Researcher: The target is the sporulation protein YabP, from a Bacillota bacterium: MAESKIPGTEHKLVLLNQEQMDLSGISRVESFNPEEILLETSLGLLTIKGEGLDMHNLNLERGVVEIAGLVTEIRYSERTAGKRSILEKIFR

The starting design is a 65-residue minibinder: QAEETEEERRRRERARQRARSRRAFERLKRNTVQQLRRKGMEDLAREVENAPDQPELLRILNALQ

The predicted pose of the binder on its target:
Amino acid sequence: MAESKIPGTEHKLVLLNQEQMDLSGISRVESFNPEEILLETSLGLLTIKGEGLDMHNLNLERGVVEIAGLVTEIRYSERTAGKRSILEKIFR
Amino acid sequence: QAEETEEERRRRERARQRARSRRAFERLKRNTVQQLRRKGMEDLAREVENAPDQPELLRILNALQ
């Protein structure tokens, strides 16, 4: 069965002045630090790097997050089904 | 006083990073508790308020999905 998006949720990222980021379509917070925030989105893993980052108005029931602080990097990574088990195969 | 070694400088910077991360964790916890109490979800709010660290806080938040 193919993975489906969370029903009714669109992923959107709006960055204002490199200092305010509004996000939708967020399903999990993987980690949160003032220098790096790691999120799961409906489309894959999202890494945000910066300085003085803080999460405001976090509402995972609605999949929305507001981030304040200087944003220096935004990176989307593939959601790779099976990549976690590659290490398990090697350790055989 | 001898000049600060590289190791001492790295230790001080790591301590500053930990302090910033702790403050951010505390702010996120407070904001989350407030949001849950506004929704009348007192049992969850108490669980979040008692979370001792980020892993536990994130476990609770991610379970709200």
């Amino acid at each position: 069965m193919a993975e489906s998006k969370i029903p009714g949720t669109e992923h959107k990222l709006v960055l204002l002045n490199q200092e305010q980021m509004d996000l939708s379509g967020i399903s999990r917070v993987e980690s949160f630090n003032p220098e790096e925030i790691l999120l799961e989105t409906s489309l894959g893993l999202l890494t945000i790097k910066g300085e003085g980052l803080d999460m405001h108005n976090l509402n995972l029931e609605r999949g929305v997050v507001e981030i304040a602080g200087l944003v220096t990097e935004i990176r989307y990574s593939e959601r790779t089904a099976g990549k976690r088990s590659i290490l398990e195969k090697i350790f055989r | 006083q001898a000049e600060e070694t590289e190791e001492e400088r790295r230790r001080r910077e790591r301590a500053r990073q930990r302090a910033r991360s702790r403050r951010a964790f505390e702010r996120l916890k407070r904001n989350t508790v407030q949001q849950l109490r506004r929704k009348g979800m007192e049992d969850l709010a108490r669980e979040v308020e008692n979370a001792p660290d980020q892993p536990e806080l994130l476990r609770i938040l991610n379970a709200l999905q």

How does it sit?

Modeller: Its first and third helices lie across target strands and loops. On the first, Ser21, Ala24 and Leu28 cover a patch formed by target Phe32, Pro34, Met55 and Leu58, while Arg20, Arg27 and Lys39 form salt bridges with target Glu35, Asp54 and Glu61, respectively. Further along the binder, Gln54, Asn62 and Gln65 hydrogen-bond to the target backbone, and Leu58 rests on target Val29 and Ser31. All structures and outcomes here are model predictions, untested by experiment.

Researcher: Call the best design so far the parent. Is a mutant with A24L, F25W and N31F an improvement?

Modeller: No, it's predicted to be a large step backward. In the parent's first helix, Ala24 sits against target Phe32 and Pro34, while Phe25 and Asn31 only graze Phe32 and Met55. The mutant cannot be placed reliably. Enlarging all three side chains may crowd the interface, but none can be singled out.

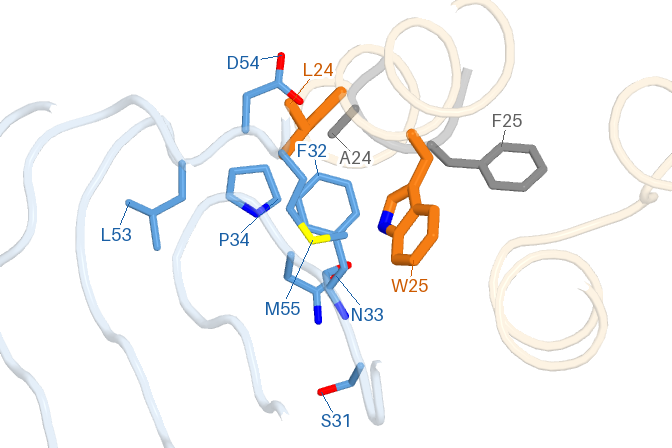
A24L and F25W overlaid on the parent's pose near target Phe32, Pro34 and Met55, with old side chains gray, new ones orange and target residues blue. Each close-up shows one of several predicted models, with close polar atoms joined by dashes; the text counts only contacts that most of the models share.

Researcher: In which direction does L64E push binding?

Modeller: Downward, in the prediction. Leu64, on the binder's third helix, lightly touches target Glu61. The mutant's placement is uncertain, but putting one carboxylate near another could cause repulsion.

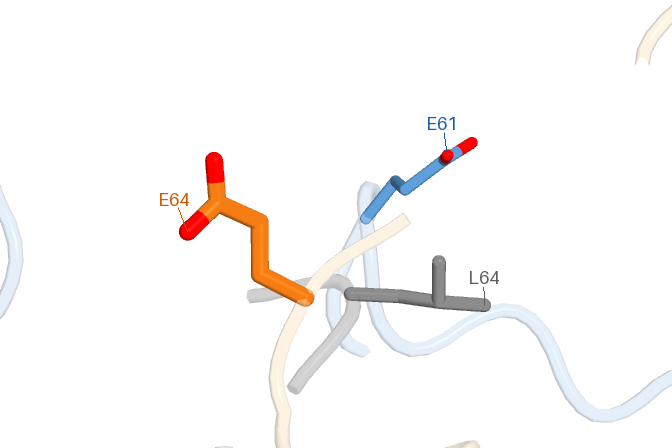
L64E overlaid on the parent's pose beside target Glu61.

Researcher: Does L61H improve the fit with the target?

Modeller: No, predicted binding worsens. Binder Leu61, also on the third helix, brushes target Leu58 and Leu60. Polar histidine may suit those greasy neighbours less well, though no dependable pose emerges to show it.

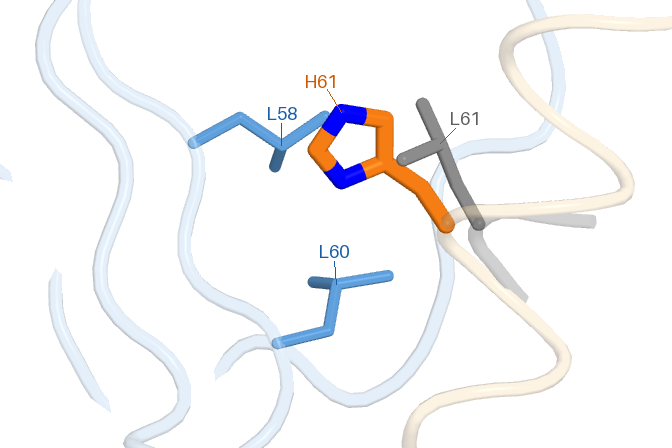
L61H with target Leu58 and Leu60.

Researcher: Could R27N, K39M and L61M together boost binding?

Modeller: No, they're expected to reduce it, and the binding mode becomes unclear. The first two remove the positive charges paired with target Asp54 and Glu61. Losing those salt bridges is a plausible cause, but the methionine beside the target's leucines could also contribute.

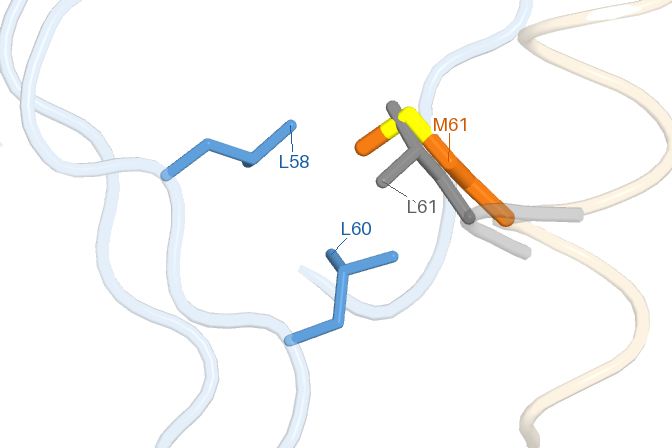
L61M with target Leu58 and Leu60.

Researcher: What's the effect of S21A?

Modeller: Neutral, as modelled. Binder Ser21 rests against target Pro34, whereas alanine only skims Asn33 and Pro34. The hydroxyl seems to add little, and the parent stays as it is.

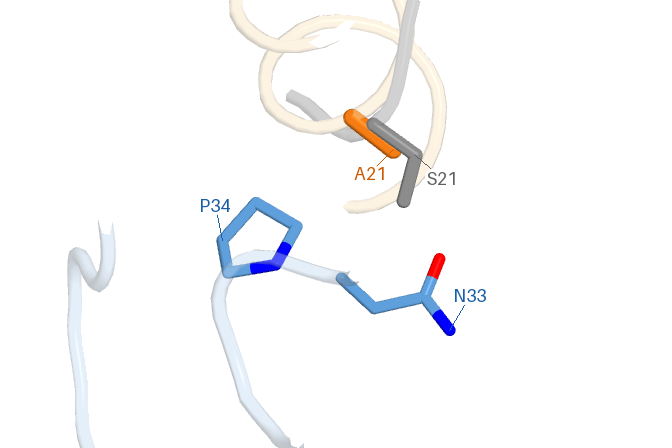
S21A with target Asn33 and Pro34.

Researcher: Say whether combining Q17H, L28A and K39R hurts or helps.

Modeller: It hurts predicted binding badly, leaving no trustworthy pose. Binder Gln17 hardly reaches target Glu35, and arginine retains the charge Lys39 offers target Glu61. I suspect L28A most, since alanine cannot fill leucine's space against target Phe32, Met55 and Leu58, but this mutant doesn't isolate it.

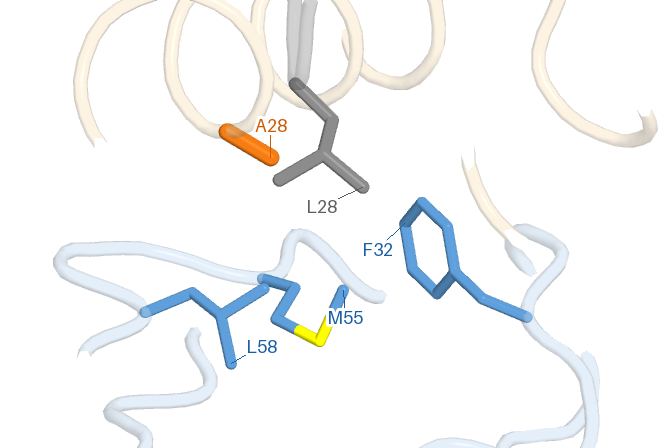
L28A with target Phe32, Met55 and Leu58.

Researcher: Is L28I alone an improvement over the parent?

Modeller: No, it's a predicted step backward, without a settled pose. Isoleucine matches leucine in size and greasiness but branches closer to the backbone. That suggests the patch around target Phe32, Met55 and Leu58 is sensitive to shape.

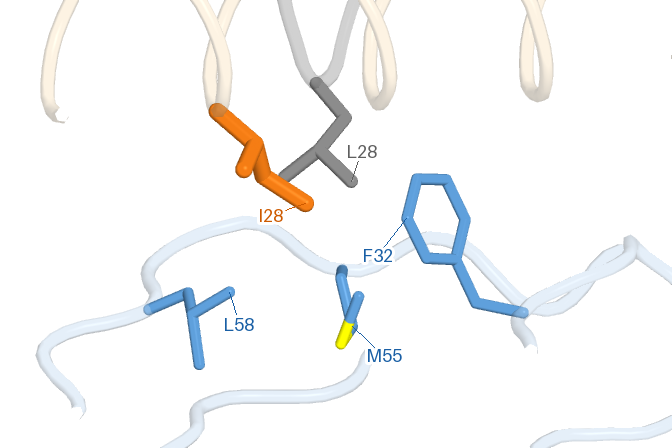
L28I with target Phe32, Met55 and Leu58.

Researcher: Which way do A24V, L58N and Q65R push binding?

Modeller: Sharply downward in the model, which can't place this mutant with confidence. Valine adds a branch beside target Phe32 and Pro34, and asparagine puts a polar group where binder Leu58 covers target Val29 and Ser31. Arginine replaces the terminal glutamine that touches target Ser27 and bonds to Leu60's backbone. Any of these could be costly.

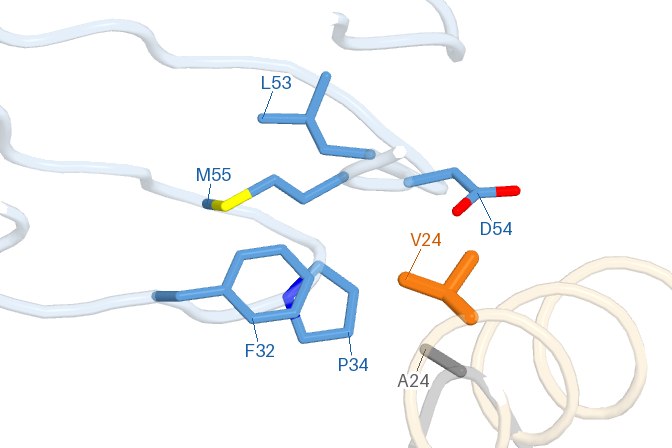
A24V with target Phe32, Pro34, Leu53, Asp54 and Met55.

Researcher: Does Q54F make the surfaces more complementary?

Modeller: No, computed binding worsens greatly. Binder Gln54 lies against target Phe32 and hydrogen-bonds to its backbone. A phenyl ring cannot make that bond and may be too bulky there, although the mutant's position is too uncertain to tell.

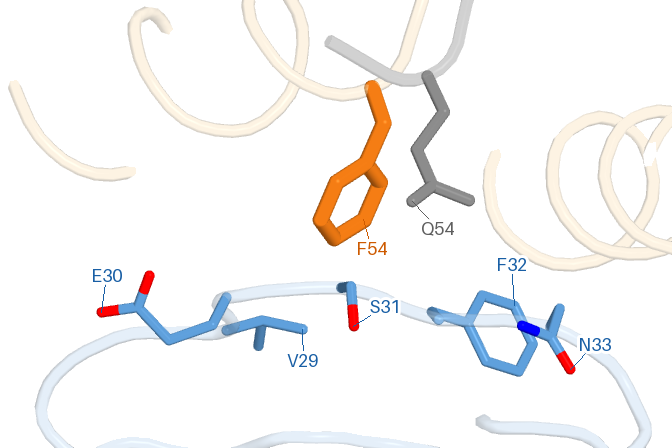
Q54F with target residues Val29 through Asn33.

Researcher: Could N31R strengthen binding?

Modeller: Yes, it's predicted to. Binder Asn31 scarcely reaches target Met55. Arginine forms a salt bridge with target Asp54, hydrogen-bonds to the Met55 backbone, and both bonds to and lies against His56. Its length and charge seem to bring these polar partners within reach. This mutant becomes the parent.

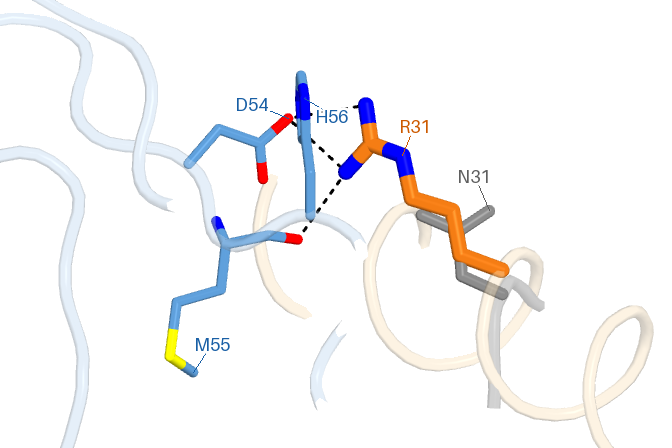
N31R with target Asp54, Met55 and His56.

Researcher: What does S21A do in this parent?

Modeller: Nothing, by prediction. Here binder Ser21 hydrogen-bonds to target Asn33, and alanine gives that up for glancing contact with Asn33 and Pro34. The bond may be worth little because water can replace it. Serine stays.

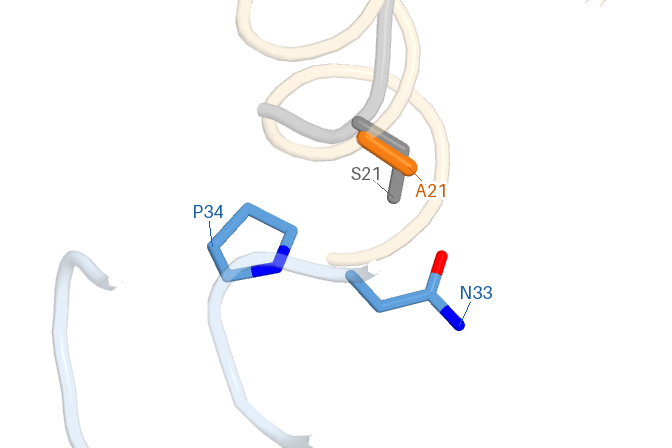
S21A beside target Asn33 and Pro34.

Researcher: Does A24R hurt or help?

Modeller: It hurts predicted binding severely. Binder Ala24 rests on target Pro34, close to Phe32. No reliable arrangement emerges with arginine, perhaps because its charge is hard to bury in such hydrophobic surroundings.

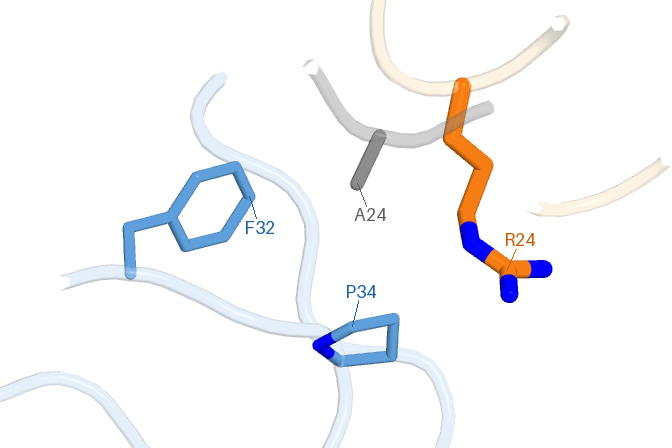
A24R with target Phe32 and Pro34.

Researcher: Is the mutant with Q17H, F25Q and R31Q an improvement?

Modeller: No, the model makes it a step backward. Binder His17 gains a hydrogen bond to target Glu35, and Gln25 gains one to the target's Phe32 backbone. Binder Gln31 bonds to the backbone of target Met55 and Asn57 and still touches His56, but loses the Asp54 salt bridge. Elsewhere, binder Gln35 bonds to the target's Leu58 backbone. The extra hydrogen bonds may not repay the lost charge pair, though the mutations aren't separated.

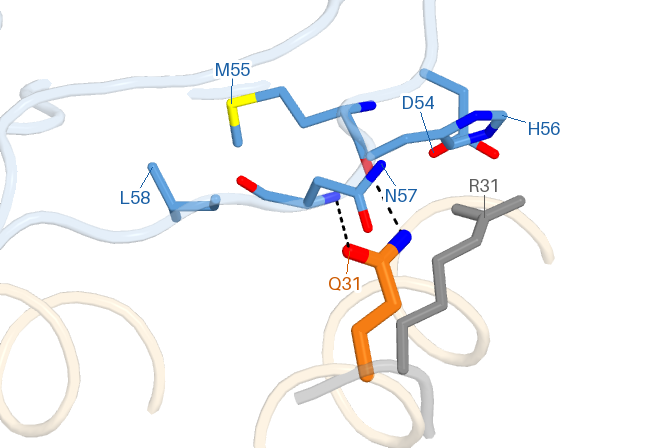
R31Q with target residues Asp54 through Leu58.

Researcher: In which direction do R20A, S21A and A24F push binding?

Modeller: Strongly upward, in the prediction. Where binder Ala24 rested on target Pro34, phenylalanine nestles among Phe32, Asn33, Pro34, Ile37, Leu53, Asp54 and Met55. The new alanines give up the salt bridge to target Glu35 and the hydrogen bond to Asn33. Binder Phe25 and Gln54 gain packing on target Phe32 and Ser31, respectively, while binder Leu58 and Gln65 lose theirs on Ser31 and Leu60.

The ring filling a largely hydrophobic pocket is the likeliest explanation, since S21A alone was neutral, but A24F isn't separated from R20A. Leucine and valine at this position appeared in poor mutants, so greasiness alone may not suffice, although those had other mutations too. All three changes carry forward into the new parent.

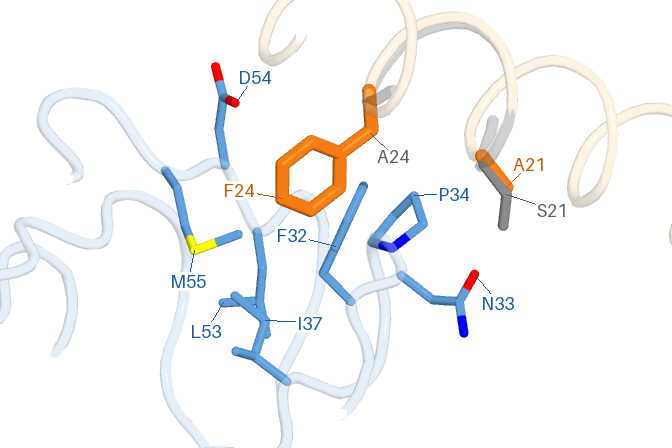
A24F and S21A with target Phe32, Asn33, Pro34, Ile37, Leu53, Asp54 and Met55.

Researcher: Do A20S, L57F and L61F improve complementarity?

Modeller: No, predicted binding worsens. Binder Ser20 grazes target Pro34 just as alanine did. On the third helix, the rings turn light touches into closer packing, Phe57 on target Phe32 and Phe61 on target Leu58 and Leu60. Binder Gln65 also regains Leu60. These contacts don't explain the decline.

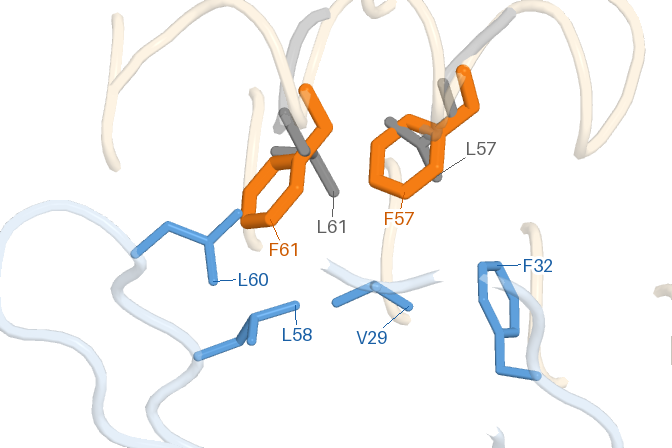
L57F and L61F with target Val29, Phe32, Leu58 and Leu60.

Researcher: Could A21V, R27Q and N62Q boost binding?

Modeller: No, they're expected to reduce it greatly, and no convincing pose remains. Valine adds bulk near target Asn33 and Pro34, and R27Q removes a charge paired with target Asp54. N62Q lengthens a side chain that lies on target Arg28 and bonds to Val29's backbone, possibly spoiling that geometry. The blame can't be apportioned.

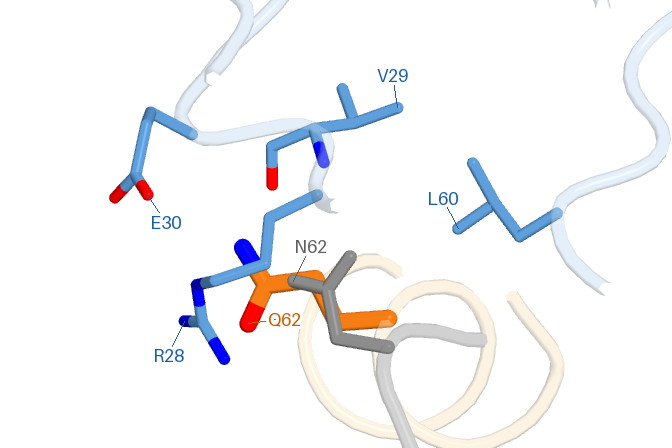
N62Q overlaid on the parent's pose with target Arg28, Val29, Glu30 and Leu60.

Researcher: What's the effect of Q54A?

Modeller: Negative, as computed. Alanine still touches target Phe32 but loses glutamine's backbone hydrogen bond and its packing on target Ser31. With phenylalanine also faring poorly here, the amide itself probably matters.

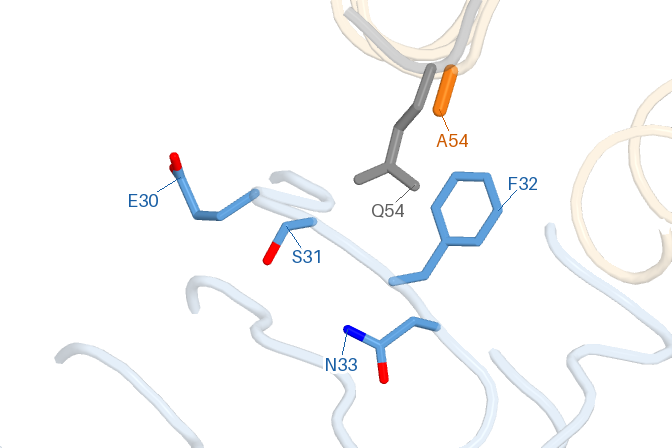
Q54A with target Glu30, Ser31, Phe32 and Asn33.

Researcher: Which design is best overall?

Modeller: The one carrying R20A, S21A, A24F and N31R. It has a confidently modelled interface and is predicted to bind far better than the start: QAEETEEERRRRERARQRAAARRFFERLKRRTVQQLRRKGMEDLAREVENAPDQPELLRILNALQ

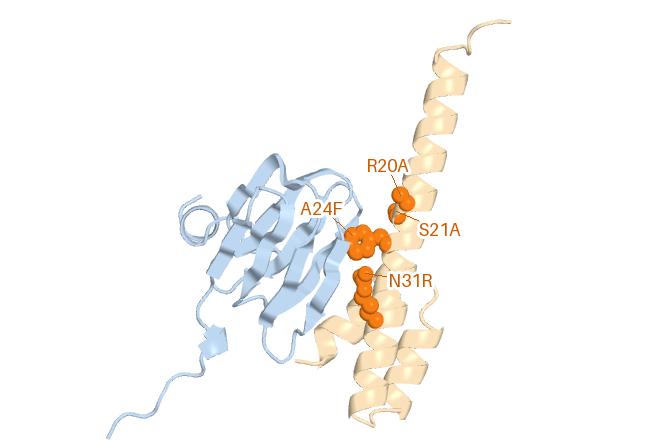
The final complex, with the target pale blue, the binder pale orange and side chains that differ from the start as orange spheres.

Researcher: What does this target want from a binder?

Modeller: The predictions favor a hydrophobic centre with well-placed polar contacts around it. On the binder's first helix, that means Phe24 in the pocket lined by target Phe32, Pro34, Ile37, Leu53 and Met55, with Phe25 and Leu28 alongside. Arg27 and Arg31 pair with target Asp54, and Lys39 with target Glu61. On the third helix, Gln54 and Asn62 offer amides to the backbone of target Phe32 and Val29, and Leu58 covers those same residues. Evidence for binder positions 25, 27, 39, 58 and 62 is weaker, since they change only in combinations.

Binder position 21 accepts serine or alanine, and the salt bridge to target Glu35 appears dispensable. The predictions argue against arginine at binder position 24, isoleucine at 28, alanine or phenylalanine at 54, histidine at 61 and glutamate at 64. They also caution against adding contacts for their own sake, since extra hydrogen bonds and larger rings both turn up in mutants predicted to bind worse.